# Mutating a nanobody against an ArsR family regulator

The target was an ArsR family transcriptional regulator from Gammaproteobacteria.

Target sequence: MVATTHSLTDETNSVNREAVIQLLKAMANEHRLSILCSLRDGEVAVSELSRTLPLSQSALSQHLAWLRGQKLVTTRRQAQCIYYRLCDDKVSRIIQLLNQLYCEPEHGDASA

Starting nanobody, numbered sequentially: QVQLVESGGGLVQAGGSLRLSCAASGFTSIFAVTHWYRQAPGKEREWVAAIDLLTGSTHYADSVKGRFTISRDNAKNTVYLQMNSLKPEDTAVYYCNVIRLGFRPGEGSYWGQGTQVTVSS

Predicted structure:
Amino acid sequence: MVATTHSLTDETNSVNREAVIQLLKAMANEHRLSILCSLRDGEVAVSELSRTLPLSQSALSQHLAWLRGQKLVTTRRQAQCIYYRLCDDKVSRIIQLLNQLYCEPEHGDASA
Amino acid sequence: QVQLVESGGGLVQAGGSLRLSCAASGFTSIFAVTHWYRQAPGKEREWVAAIDLLTGSTHYADSVKGRFTISRDNAKNTVYLQMNSLKPEDTAVYYCNVIRLGFRPGEGSYWGQGTQVTVSS
Repeated sequence: MVATTHSLTDETNSVNREAVIQLLKAMANEHRLSILCSLRDGEVAVSELSRTLPLSQSALSQHLAWLRGQKLVTTRRQAQCIYYRLCDDKVSRIIQLLNQLYCEPEHGDASA
Repeated sequence: QVQLVESGGGLVQAGGSLRLSCAASGFTSIFAVTHWYRQAPGKEREWVAAIDLLTGSTHYADSVKGRFTISRDNAKNTVYLQMNSLKPEDTAVYYCNVIRLGFRPGEGSYWGQGTQVTVSS
């Protein structure tokens, strides 16, 4: 059986263009990039993000609210705890690719 | 595999300065945050400062603001804690802790063995 050979790239590019733009806008802020990276492996409590990241509580809250508004992250409440997670695995896979491109060894060319 | 080596501790008179170093080996990711903690005898471990290795963003405990400065040299895979205007209450074993951000499942956190800082009055 010959599989359909139509290009999924055209449909994916059309559907995903806004999602890519939103992700790039999120990553254009250094703090939000670190938040998104922290969420790559699954949900994280706000208290853990606050303890891990070198951000004030107000700055963390502002960035998390912005990411929620852009539908890049979602929340789950359990008792007194709020957990954040990425909305889907596409964001996680993009973060993983960026890590491979810029943070894998041999060429750590972060300097000017 | 991952190793953290603290150095730069010692004995200093009150009002003096020390610079601690935390040199990392076995990974080169900038998607990490380095924390400094300290523990005085008979007390619980206390958070001191943090730096995001990607962004350079810093955060300090109130007890050290204005006196301590955390910085990084990503080319040397090393984080520094410059400690000025030291007080006897700063006496503790200082530990660095590197937390990798979402890069490897199941790992996350690494600790050094600590370096003693003693501030005499």

All structures and binding effects described here came from computational prediction, not laboratory measurement.

## Step 1: R104N

The binder with R104N was predicted to underperform the starting design, the initial reference. Arg104, in CDR3, had no stable contact with the target, yet the shorter, neutral asparagine left the nanobody without a reliable pose. The contacts did not explain this loss.

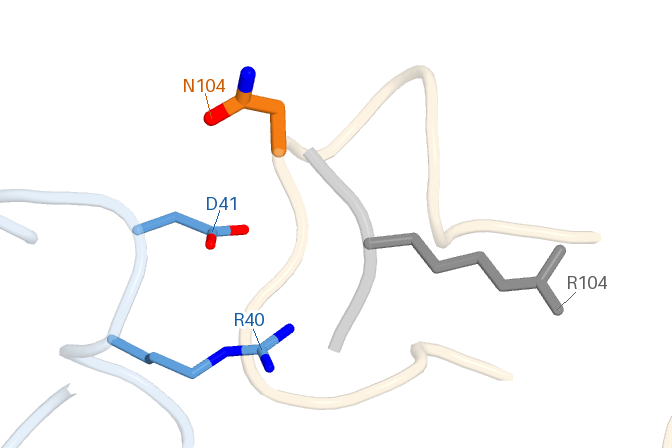
R104N overlaid on the reference pose near target Arg40 and Asp41, with the old side chain gray, the new one orange and target residues blue. Dashes in these pictures mark polar contacts in a single prediction; a bond that most other predictions lack is treated as absent in the text.

## Step 2: D52Y

D52Y brought a loss in predicted affinity. In CDR2, Asp52 hydrogen-bonded to target Ser34 and lay against target Pro54. With tyrosine, the binding position became uncertain, perhaps because a bulky ring could not reproduce the short carboxylate's bond.

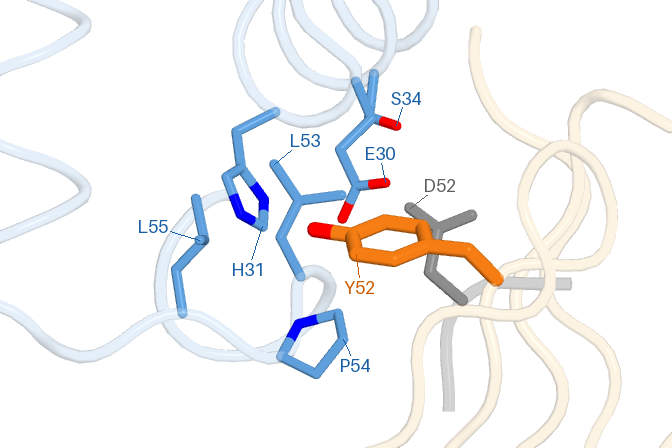
D52Y with target Glu30, His31, Ser34 and Leu53 to Leu55.

## Step 3: D52I/I99A

Benchmarked against the reference, D52I/I99A ranked lower for predicted binding and had no dependable pose. Isoleucine could not form the side-chain hydrogen bond from binder Asp52 to target Ser34, while alanine trimmed away CDR3's Ile99, which had rested on target Thr52. Either mutation could have been responsible.

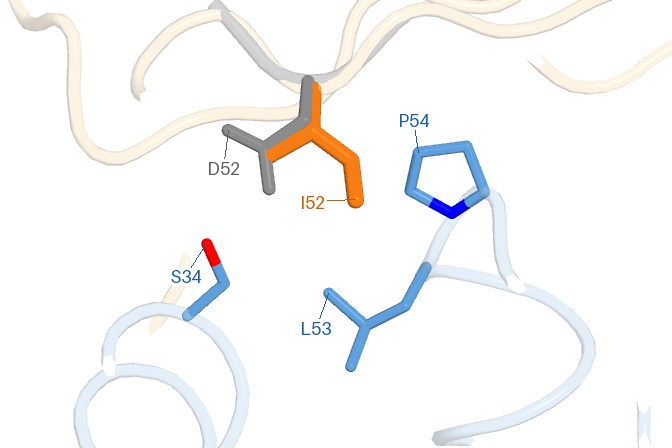
D52I overlaid on the reference pose beside target Ser34, Leu53 and Pro54.

## Step 4: L101I

L101I appeared to impair binding in the model. Leu101 of CDR3 nestled against target Ser34, Cys37 and Leu53, whereas the isoleucine variant found no convincing placement. Both residues are hydrophobic and equally large, but isoleucine branches closer to the backbone, so shape probably mattered here.

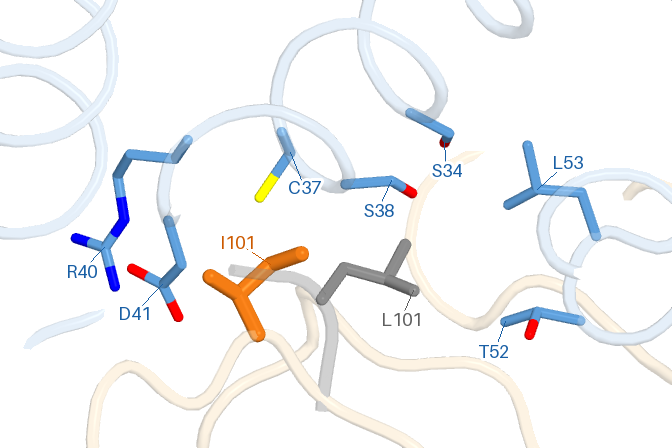
L101I overlaid on the reference pose among target Ser34, Cys37, Ser38, Thr52 and Leu53.

## Step 5: V33Q

V33Q was predicted to disfavor complex formation. Val33, in CDR1, made a compact nonpolar contact with target Pro54, and glutamine left the pose unresolved. A longer, polar side chain may have been a poor partner for the proline ring.

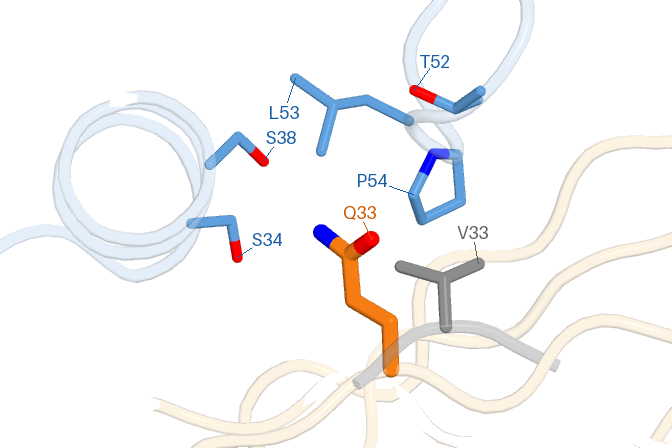
V33Q with target Ser34, Ser38 and Thr52 to Pro54.

## Step 6: D52E

The binder with D52E fell short of the reference in predicted binding and could not be placed with confidence. Glutamate kept aspartate's charge but added a methylene group. Charge alone thus seemed insufficient: bonding to target Ser34 while touching target Pro54 probably required aspartate's shorter reach.

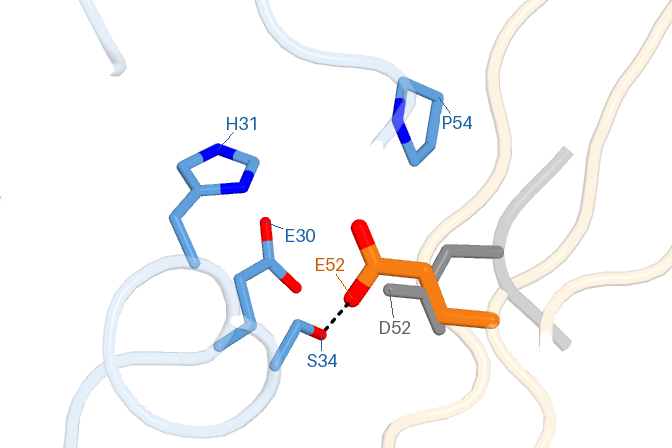
D52E with target Glu30, His31, Ser34 and Pro54.

## Step 7: T55S/H59I

T55S/H59I produced a gain in predicted affinity and became the reference. Both CDR2 positions kept their partners: Ser55 touched target Glu30 as threonine had, and Ile59 succeeded histidine against target Pro54. An aliphatic side chain may have suited the proline better than a polar ring, although this step could not separate the two mutations.

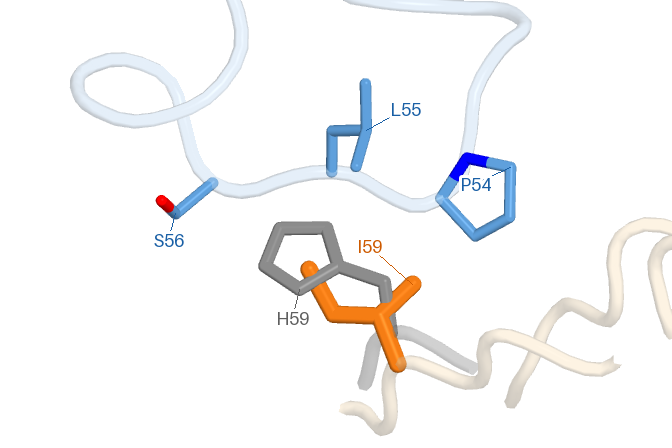
H59I beside target Pro54, Leu55 and Ser56.

## Step 8: G102L

Compared with the new reference, G102L ranked far lower for predicted binding. Gly102 of CDR3 had formed a backbone-to-backbone hydrogen bond with target Cys37, and with leucine no credible pose emerged. Glycine's flexibility and lack of a side chain plausibly allowed that close approach.

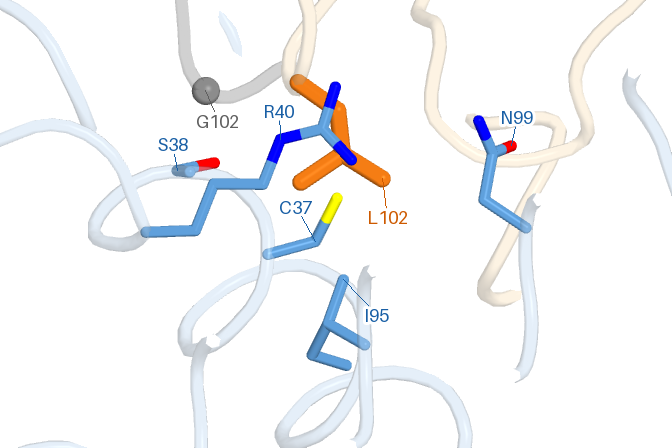
G102L overlaid on the reference pose near target Cys37, Ser38, Arg40, Ile95 and Asn99.

## Step 9: D52F/L54S

D52F/L54S appeared to weaken predicted binding severely, leaving the pose uncertain. Phenylalanine could not replace binder Asp52's hydrogen bond to target Ser34, and serine removed the hydrophobic bulk that binder Leu54 had set against target Leu33. The loss fitted the earlier results at position 52, but serine's share remained unknown.

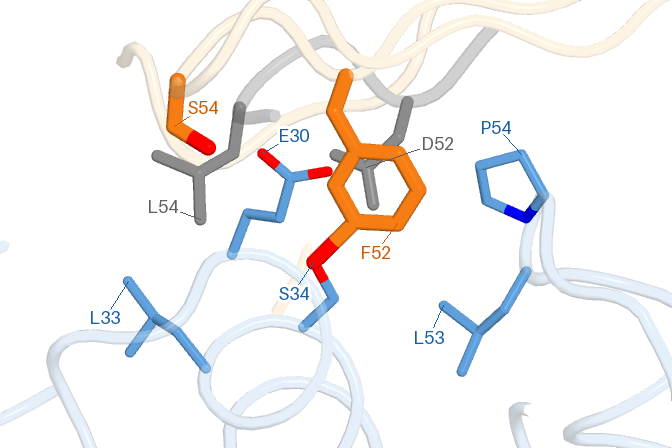
D52F/L54S with target Glu30, Leu33, Ser34, Leu53 and Pro54.

## Step 10: R100K

R100K was predicted to leave complex formation essentially unaffected, and the reference stayed as it was. Neither arginine nor lysine at this CDR3 position engaged the target consistently. Exchanging one long, positive side chain for another presumably changed little.

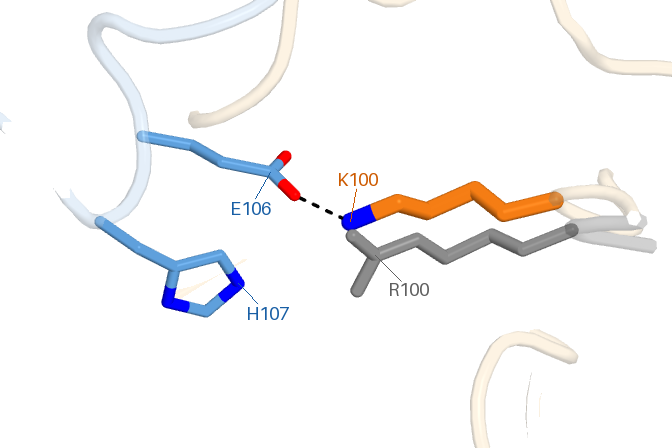
R100K with target Glu106 and His107.

## Step 11: L54F

The binder with L54F was predicted to outbind the reference and replaced it. In CDR2, Leu54 had contacted only target Leu33; phenylalanine kept that contact and also reached target Glu30. The broader ring probably covered more of this helix, including the nonpolar stem of the glutamate.

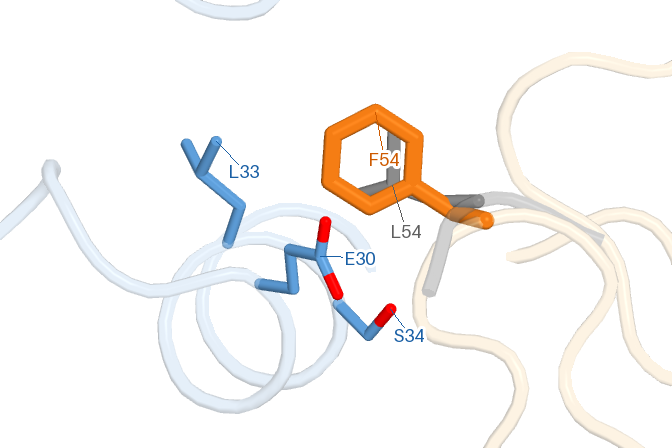
L54F with target Glu30, Leu33 and Ser34.

## Step 12: I59H

I59H led to a large loss in predicted affinity. Restoring histidine replaced Ile59, which had rested on target Pro54, and left no trustworthy pose. Because binder Ser55 stayed in place, this isolated the value of isoleucine in the current reference and suggested that it had contributed to the gain in step 7.

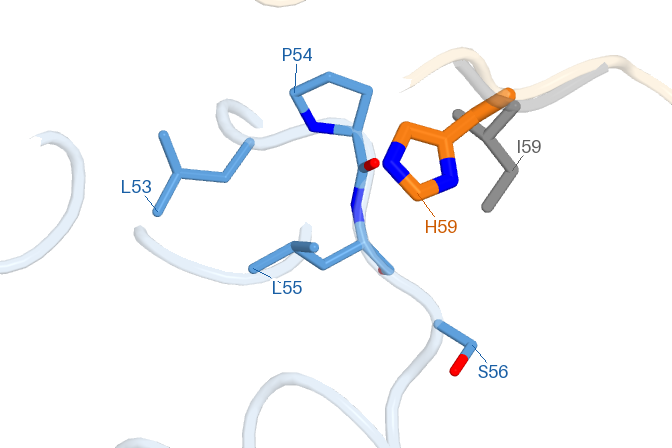
I59H overlaid on the reference pose beside target Leu53 to Ser56.

## Step 13: S57Q/I59V

Set against the reference, S57Q/I59V ranked lower for predicted binding. Ser57 of CDR2 had hydrogen-bonded to the backbone of target Pro54; glutamine gave up that bond and touched target His31 instead. Binder Val59 still met the proline, with one carbon fewer than isoleucine. The missing bond, the smaller side chain or both may have caused the decline.

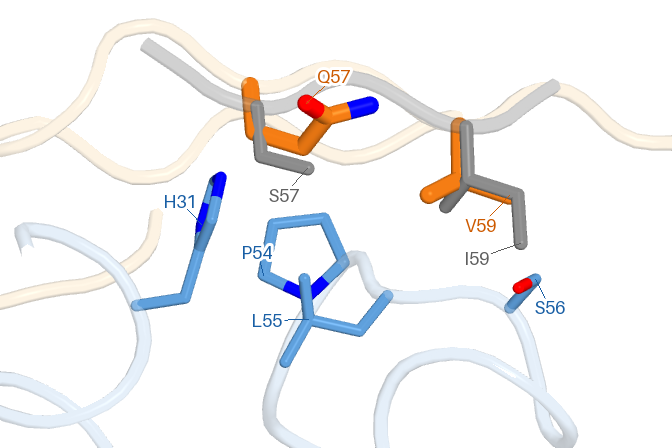
S57Q/I59V with target His31 and Pro54 to Ser56.

## Step 14: F103S

F103S appeared to improve binding in the model and was carried forward. Phe103 of CDR3 had only grazed target Arg40, and serine made similarly faint contact with target Asp41. Elsewhere, the backbone of CDR1's Ile30 gained a hydrogen bond to target Asn99. Removing a little-used ring may have let the nanobody settle differently, making the benefit indirect.

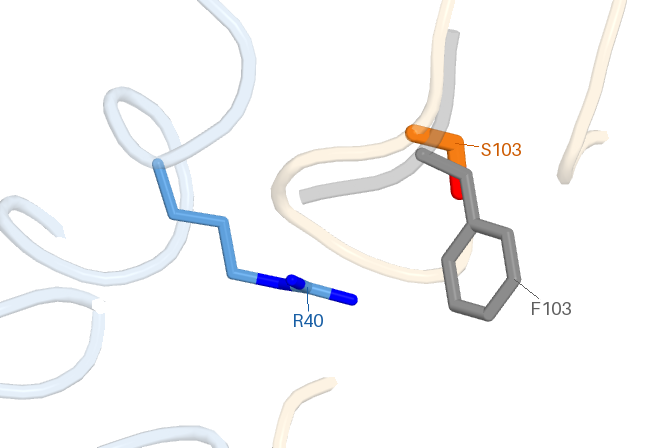
F103S near target Arg40.

## Step 15: F31M

F31M was predicted to strongly disfavor complex formation. Phe31, in CDR1, had pressed against target Leu33, Cys37, Ile95 and Asn99. Methionine kept the first two partners but exchanged the others for target Cys103. Binder Ser29 and Ile30 also lost their hydrogen bonds to target Asn99, and Ile30 left target Tyr102. The rigid ring probably held the loop in place as flexible methionine could not.

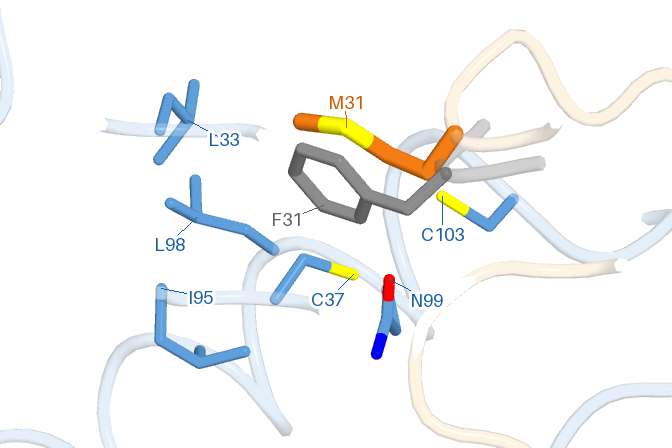
F31M among target Leu33, Cys37, Ile95, Leu98, Asn99 and Cys103.

## Step 16: I59H

The binder with I59H, now in the background containing Ser103, was predicted to underperform the reference. Histidine touched target Pro54 as isoleucine had, but the backbone hydrogen bond from binder Ile30 to target Asn99 disappeared. The penalty was milder than in step 12, and suggested that fit at the proline could influence the distant CDR1 contacts.

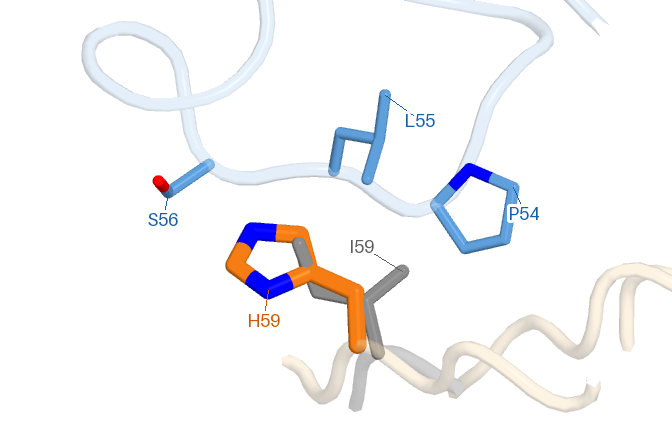
I59H with target Pro54, Leu55 and Ser56.

## The final design

The best design was the reference from step 14, carrying L54F/T55S/H59I/F103S. It ranked far above the starting nanobody in predicted binding, with a confidently modelled interface.

Final sequence: QVQLVESGGGLVQAGGSLRLSCAASGFTSIFAVTHWYRQAPGKEREWVAAIDLFSGSTIYADSVKGRFTISRDNAKNTVYLQMNSLKPEDTAVYYCNVIRLGSRPGEGSYWGQGTQVTVSS

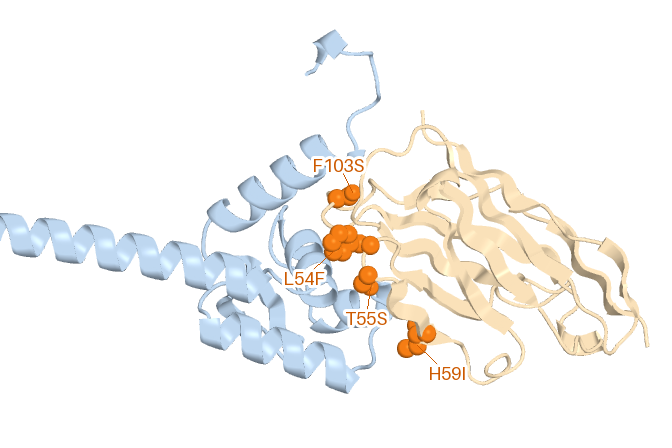
The final complex, with the target pale blue, the binder pale orange and side chains that differ from the start as orange spheres.

## What this target wants from a binder

On the target's helical surface, the predictions favored hydrophobic side chains of particular shapes: binder Phe31 against target Leu33, Cys37, Ile95 and Asn99; binder Phe54 against target Glu30 and Leu33; and binder Leu101 against target Ser34, Cys37 and Leu53. Around the target's Pro54 loop, they favored aliphatic residues, namely binder Val33 and Ile59.

The preferred polar contacts were short. Binder Asp52 bonded to target Ser34, and every variant replacing it fared worse, while binder Gly102 met the backbone of target Cys37. The final model also had hydrogen bonds from binder Ser29 and Ile30 to target Asn99, from His35 to the backbone of target Thr52, and from Ser57 to the backbone of target Pro54, though none was tested alone. At the binder's periphery, position 103 preferred serine to phenylalanine, position 100 accepted arginine or lysine, and Arg104, which ended up against target Asp41, was worth keeping.

The predictions argued against bulk at binder positions 52 and 102, glutamine at 33, histidine at 59, and even the seemingly conservative D52E, L101I and F31M. They favored matching each side chain's length and shape, as well as its chemistry, to the target surface.